The target is a bacterial Pleckstrin homology domain-containing protein from the Terrabacteria group.

Target sequence: MNKVFIDTARRVLVVEPRGLDKLWGFVRRIEVPLDQIRGATHDPGTTEDYKGVRSPGLGIPGHKWVGTWKKDGERHYWNVTGGKTTVVIQTTAPRFQRIHLSVDDPRRIVDMINAAMPRRADRD

The starting minibinder, 74 residues in four helices: DNEEEVERLFEEYKRIMTKLFAGKLSKKEKIRLAKEALTLVERMAERDPEFREALAEFRAMFESGALFALFDQQ

Computed backbone of the complex, before any changes:
């Protein structure tokens, strides 16, 4: 399974694809400093959105997307199978401004990420 | 150390697979590069358990010919 966790000592969100998805998506690991996360949401409908230009990765429409898509001057990471469990993480990080992940428990992951962000009264 | 060597192997894997997905290779060249990619995955799996399941699947696709069908569709 893809691993998503907070490294509290280093204050980063870690996304580690499964070995096979490392091979198809050409990404071994993503680390995002917690102060560069804007938020996380459970968004099962996002797979219907235009993703931009694949660069590089594997795309099987309606089924699986893993890799990097370029859209609107941004780099978006996709590691999604199906769509029901898709979490979207928005960042200000230079490597990926948006990260799309299939996870086992989307609510737990969203809550974990949003709780770990620096406190801000104006996150909305 | 092992993490640095896996990183090096992974970069070479990416370079080879980029050539394979770009197309315009002879059948002989595709087979040669695919064998090199498999060897790189084997070497990564020797050093990093995360690649063991991936190796099994990659090898199965190589042996069945499914890997080559994937190159033609991407």
């Amino acid at each position: 399974m893809n691993k998503v966790f907070i490294d509290t000592a280093r204050r980063v969100l870690v996304v580690e694809p499964r070995g096979l998805d490392k091979l198809w998506g050409f990404v071994r690991r993503i680390e995002v400093p917690l102060d560069q996360i804007r938020g996380a949401t459970h968004d099962p409908g996002t797979t219907e959105d235009y993703k931009g230009v694949r660069s590089p990765g594997l795309g099987i429409p309606g089924h699986k997307w893993v890799g990097t898509w370029k859209k609107d001057g941004e780099r978006h990471y996709w590691n999604v199978t199906g769509g029901k469990t898709t979490v979207v993480i928005q960042t200000t990080a230079p490597r990926f401004q948006r990260i799309h992940l299939s996870v086992d428990d989307p609510r737990r992951i969203v809550d974990m990420i949003n709780a770990a962000m620096p406190r801000r009264a104006d996150r909305d | 150390d092992n993490e640095e060597e896996v990183e090096r192997l992974f970069e070479e894997y990416k370079r080879i697979m980029t050539k394979l997905f770009a197309g315009k290779l002879s059948k002989k060249e595709k087979i040669r590069l695919a064998k090199e990619a498999l060897t790189l995955v084997e070497r990564m799996a020797e050093r990093d358990p995360e690649f063991r399941e991936a190796l099994a699947e990659f090898r199965a696709m190589f042996e069945s010919g499914a890997l080559f069908a994937l190159f033609d569709q991407q």

The site on the target comprises a helical stretch bearing Leu20, Lys22, Leu23 and Trp24, the loop residues Gly19, Phe26 and Arg28, and strand residues including Arg54 and Pro56 to Ile60. All structures and binding outcomes here are computed, not measured. Each trial mutates the template, meaning the best design so far, and residues belong to the binder unless attributed to the target.

## Trial 1: position 57

Problem: Would the p.Glu57Asn variant outcompete the template for the target?

Solution: Plausibly not; they are predicted to be evenly matched. Glu57, in helix 3, rests against target Leu20. Asparagine keeps that contact and adds a hydrogen bond to target Trp24, but the extra bond brings no clear benefit, and the template stays.

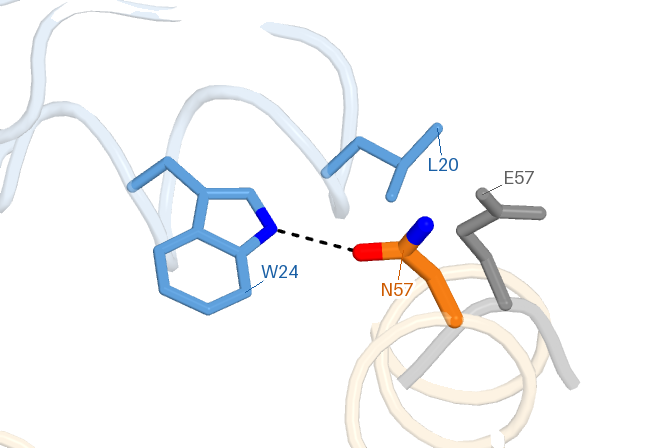
The p.Glu57Asn mutation, old side chain in gray and new in orange, with target Leu20 and Trp24 in blue. Here and below, any dashes link polar atoms that lie close in one sampled model; the text goes by what most predictions agree on, which may be fewer bonds.

## Trial 2: position 41

Problem: Does p.Val41Trp confer improved recognition of the target?

Solution: No, predicted recognition worsens greatly. Val41, in helix 2, meets target Leu23, whereas the variant cannot be placed reliably on the target. The bulky indole probably overfills a space suited to valine.

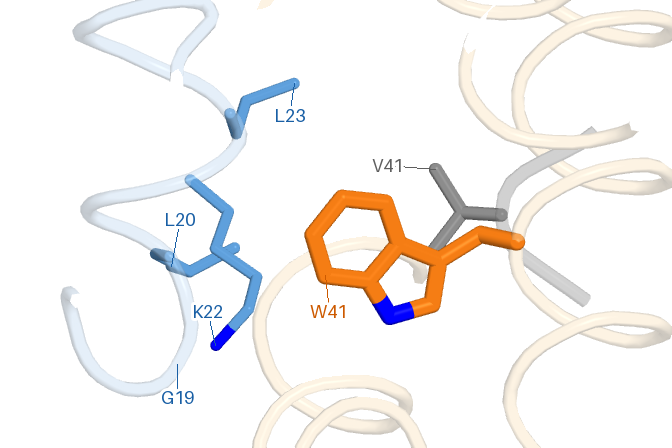
The p.Val41Trp mutation with target Gly19, Leu20, Lys22 and Leu23.

## Trial 3: position 61

Problem: Would the p.Met61Leu variant bind less well than the template?

Solution: No, it is expected to bind about as well. Both side chains lie against target Trp24, suggesting that either hydrophobic shape serves. Met61 is retained.

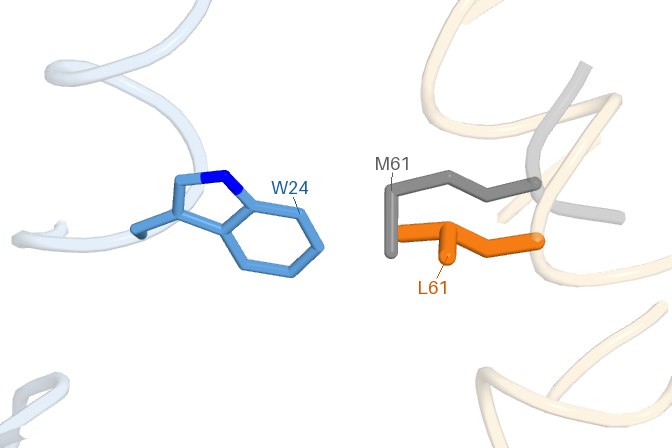
The p.Met61Leu mutation with target Trp24.

## Trial 4: position 14

Problem: Would the p.Lys14Arg variant outcompete the template?

Solution: No, it is predicted to lose. Lys14, in helix 1, lies against target Phe26. Arginine does too, and adds a hydrogen bond to that residue's backbone, but Glu53 loses its salt bridge to target Arg18. That loss may outweigh the local gain.

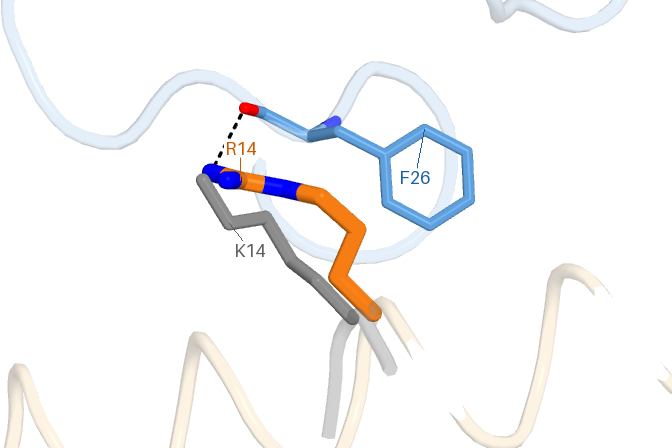
The p.Lys14Arg mutation with target Phe26.

## Trial 5: positions 51 and 58

Problem: Does p.Phe51Tyr + p.Phe58Tyr improve recognition?

Solution: No, modelled recognition worsens. Residue 51 keeps target Lys22 and Leu23 and adds target Gly19, while residue 58 stays on target Trp24. Elsewhere, Val6 leaves target Arg28 and Leu70 leaves target Trp24. The added hydroxyls may shift the fit, though neither can be blamed individually.

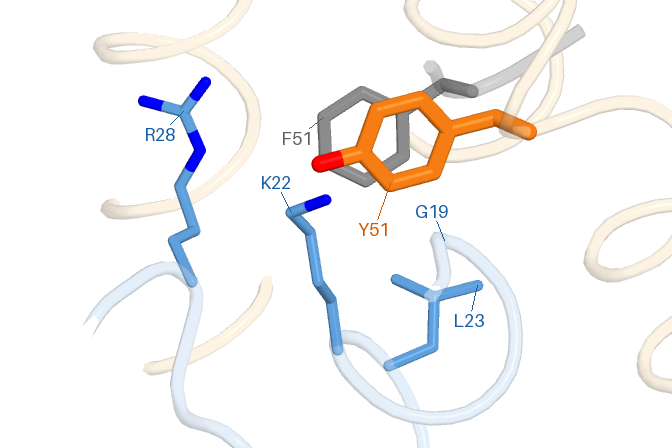
The p.Phe51Tyr mutation with target Gly19, Lys22, Leu23 and Arg28.

## Trial 6: positions 14 and 41

Problem: Would p.Lys14Leu + p.Val41Ala bind less well than the template?

Solution: Yes, far less well by prediction. Lys14 and Val41 normally touch target Phe26 and Leu23 respectively, and the variant has no dependable binding arrangement. Alanine may be too small to cover the target leucine, but replacing the lysine could also matter.

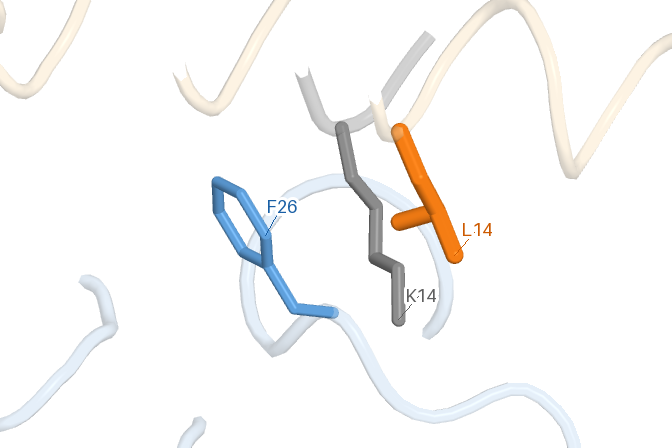
The p.Lys14Leu mutation with target Phe26.

## Trial 7: positions 10 and 51

Problem: Would p.Phe10Met + p.Phe51Tyr outcompete the template?

Solution: Yes, the prediction is that it would, and it becomes the template. Phe10 touches target Lys22, Phe26, Val27 and Arg28; methionine keeps only target Phe26. Tyr51 retains target Lys22 and Leu23 and reaches target Arg28. That arginine trades Glu3 and Val6 for a salt bridge with Asp48 and contact with Glu50, which gives up its bridge to target Lys22. A slimmer residue 10 may allow this rearrangement, but the credit belongs to the pair.

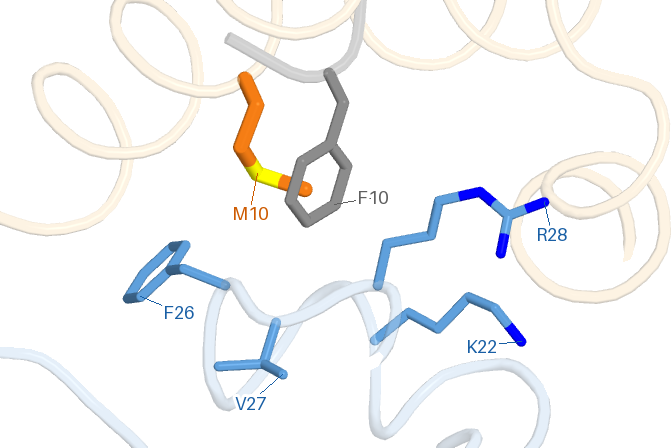
The p.Phe10Met mutation with target Lys22, Phe26, Val27 and Arg28.

## Trial 8: positions 13 and 57

Problem: Does p.Tyr13Leu + p.Glu57Leu confer better recognition?

Solution: No, predicted recognition falls sharply. In the template, Tyr13 sits against target Leu23 and Phe26 and hydrogen-bonds to the former's backbone, while Glu57 bonds to the backbone of target Leu20. Leucine side chains can make neither bond, which may explain why no convincing complex emerges.

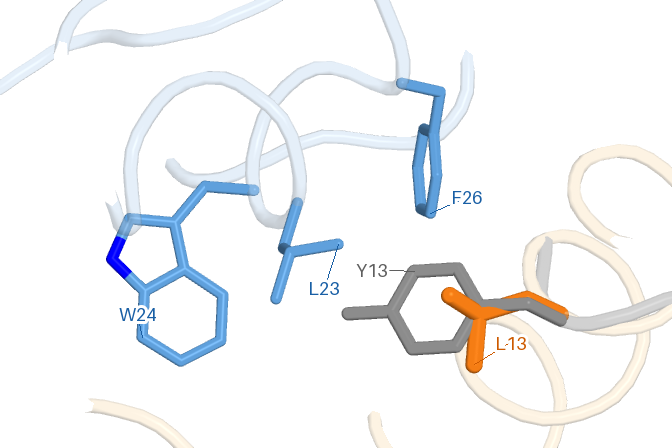
The p.Tyr13Leu mutation with target Leu23, Trp24 and Phe26, the variant overlaid on the template's pose.

## Trial 9: position 51

Problem: Would the p.Tyr51His variant bind less well than the template?

Solution: Yes, weaker binding is predicted. Tyrosine contacts target Lys22, Leu23 and Arg28, which histidine only grazes. The smaller polar ring seems a poor match for their hydrocarbon portions, and a new salt bridge from Glu7 to target Arg28 apparently does not compensate.

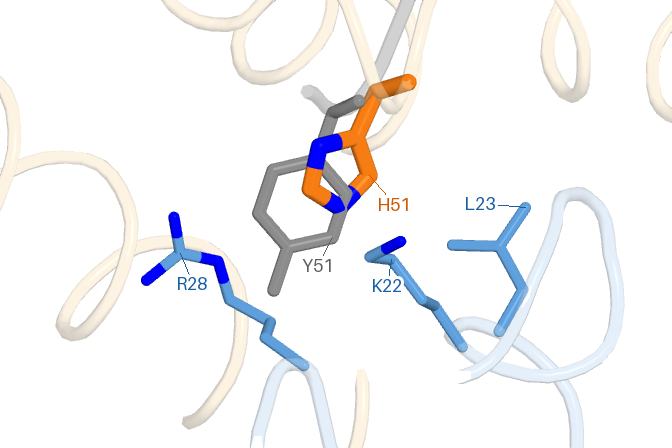
The p.Tyr51His mutation with target Lys22, Leu23 and Arg28.

## Trial 10: positions 14 and 70

Problem: Would p.Lys14Arg + p.Leu70Ile outcompete the template?

Solution: Plausibly not; the models look evenly matched, so neither mutation is kept. Residue 14 holds target Phe26 but loses target Pro56, and residue 70, in helix 4, holds target Trp24 but loses target Leu58. Phe21 gains target Gly57. The contacts do not explain why Arg14 is tolerated here but not in trial 4.

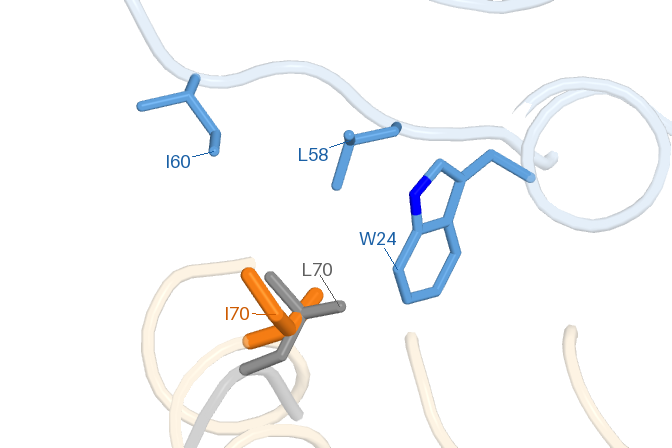
The p.Leu70Ile mutation with target Trp24, Leu58 and Ile60.

## Trial 11: positions 67 and 74

Problem: Does p.Leu67Phe + p.Gln74Arg improve recognition?

Solution: No, computed recognition is much worse. Leu67, in helix 4, touches target Trp24, and the terminal Gln74 hydrogen-bonds to target Arg54 and the backbone of target Gly59. Neither replacement holds a consistent contact. Phenylalanine may fit poorly beside the tryptophan, and arginine may be repelled by target Arg54.

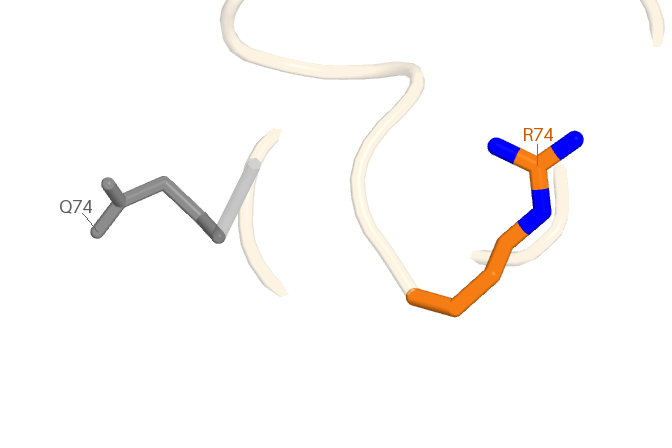
The p.Gln74Arg mutation, with the old binder overlaid on the new pose and no target residue near enough to draw.

## Trial 12: positions 10 and 41

Problem: Would p.Met10Val + p.Val41Asn bind less well than the template?

Solution: Yes, it is expected to bind far less well. Val10 fails to maintain methionine's contact with target Phe26, and Asn41 scarcely reaches target Leu23, valine's former partner. Shortening one side chain and making the other polar probably weakens the hydrophobic interface, in unknown shares.

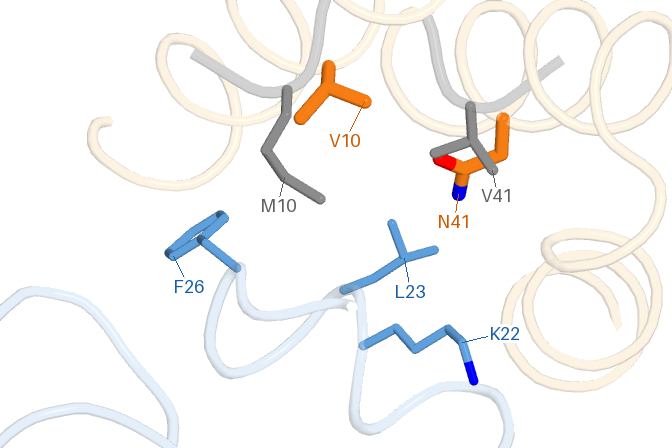
The p.Met10Val + p.Val41Asn mutations with target Lys22, Leu23 and Phe26.

## Trial 13: positions 51 and 58

Problem: Would p.Tyr51Asp + p.Phe58Lys outcompete the template?

Solution: No, it is predicted to lose heavily. Tyr51 meets target Lys22, Leu23 and Arg28, and Phe58 covers target Leu20, Leu23 and Trp24. With both rings replaced by charges, the binder's placement becomes uncertain, plausibly because burying charge on this largely nonpolar patch is costly.

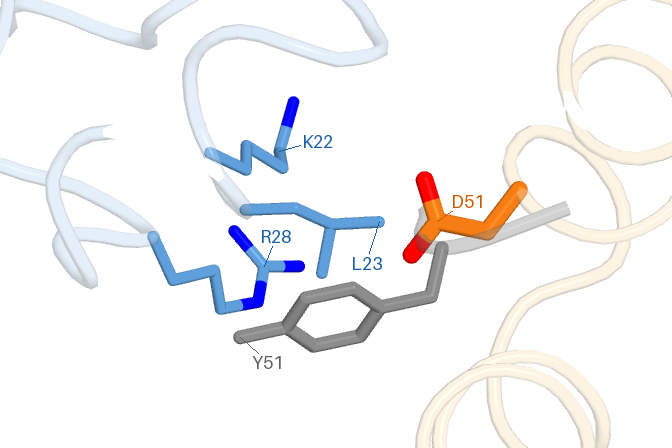
The p.Tyr51Asp mutation with target Lys22, Leu23 and Arg28, the variant overlaid on the template's pose.

## Trial 14: positions 54 and 73

Problem: Does p.Ala54Val + p.Gln73Met confer improved recognition?

Solution: Yes, predicted recognition improves, and both mutations enter the template. Valine keeps alanine's contacts with target Gly19 and Leu23 and adds target Leu20. Met73 settles against target Ile60, which glutamine only brushes. Phe21 also gains target Phe26, Gly57 and Leu58, although Tyr51 slips away from target Lys22 and Leu23. Broader hydrophobic coverage is the likely benefit, but neither mutation is tested alone.

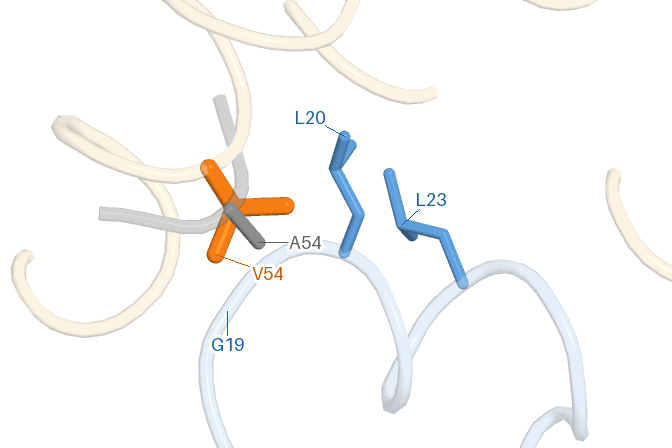
The p.Ala54Val mutation with target Gly19, Leu20 and Leu23.

## Trial 15: positions 17 and 51

Problem: Would p.Met17Gln + p.Tyr51Lys bind less well than the template?

Solution: Yes, far less well by prediction, with no trustworthy model of the complex. Met17, in helix 1, spans target Trp24 and Phe26, whereas Tyr51 now only skims target Leu23 and Arg28. Glutamine may be too polar for the rings, and lysine may be repelled by the target's nearby positive charges.

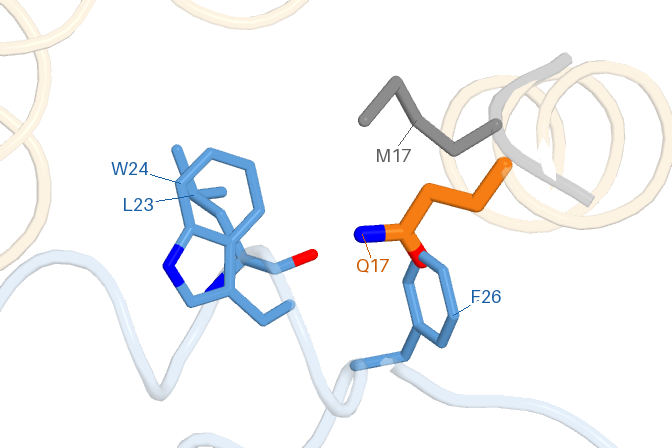
The p.Met17Gln mutation with target Leu23, Trp24 and Phe26, the variant overlaid on the template's pose.

## Trial 16: position 17

Problem: Would the p.Met17Lys variant outcompete the template?

Solution: No, it is expected to lose by a wide margin. Lysine keeps target Phe26 and hydrogen-bonds to the backbone of target Gly57, but abandons target Trp24. Tyr13 also loses its bond to the backbone of target Leu23. This single mutation suggests that position 17 needs a nonpolar side chain.

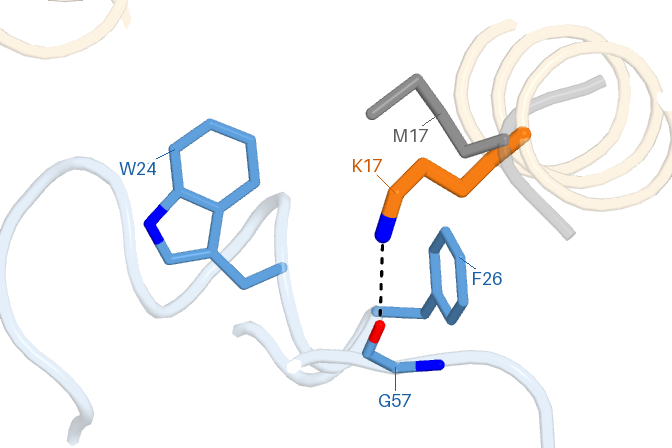
The p.Met17Lys mutation with target Trp24, Phe26 and Gly57.

## Trial 17: position 51

Problem: Does p.Tyr51Leu confer improved recognition?

Solution: Yes, modelled recognition improves, and the mutation is kept. Where tyrosine makes only glancing contact, leucine nestles against target Lys22, Leu23 and Arg28. That arginine loses its salt bridge with Glu50 but gains bridges with Glu3 and Glu7 and contact with Val6. A compact nonpolar side chain seems to fit here, and histidine's earlier result suggests that being smaller is not enough.

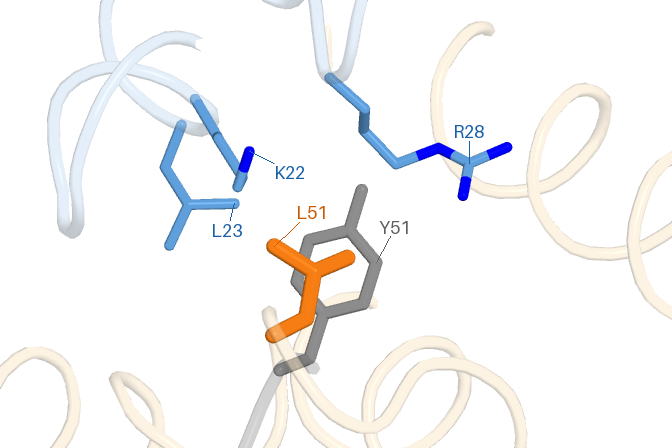
The p.Tyr51Leu mutation with target Lys22, Leu23 and Arg28.

## What the target wants

The best design comes from trial 17. It differs from the start by p.Phe10Met + p.Phe51Leu + p.Ala54Val + p.Gln73Met and is predicted to bind far better, with a confidently modelled interface.

Final sequence: DNEEEVERLMEEYKRIMTKLFAGKLSKKEKIRLAKEALTLVERMAERDPELREVLAEFRAMFESGALFALFDMQ

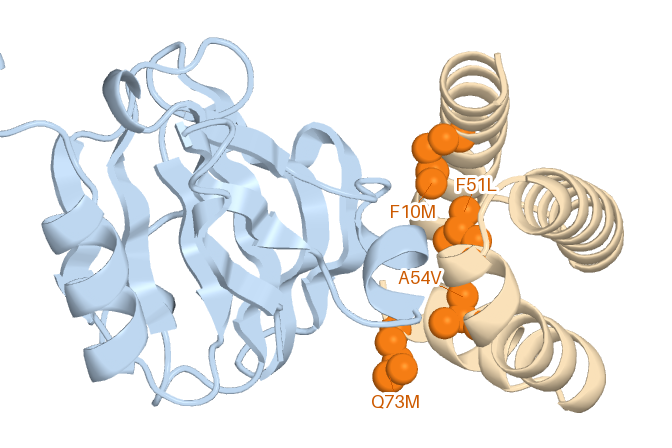
The final complex, target in pale blue and binder in pale orange, with side chains that differ from the start as orange spheres.

The predictions favor a hydrophobic cradle around target Leu23, Trp24 and Phe26. It uses methionines at 10 and 17, a compact valine at 41, leucine at 51, phenylalanines at 21 and 58, and aliphatic side chains at 61, 67 and 70, with methionine or leucine serving at 61. Val54 and Met73, favored as a pair, extend coverage over target Leu20 and Ile60. The favored design also keeps hydrogen bonds from Tyr13 and Gln74, and surrounds target Arg28 with the acidic Glu3, Glu7 and Asp48.

The predictions disfavor lysine at 17, tryptophan at 41 and histidine at 51. Paired mutations also caution, less specifically, against charges at 51 and 58, alanine or asparagine at 41, and removing the hydrogen bonds to the target's backbone. An added hydrogen bond is no guarantee of better predicted binding, least of all when it costs hydrophobic contact.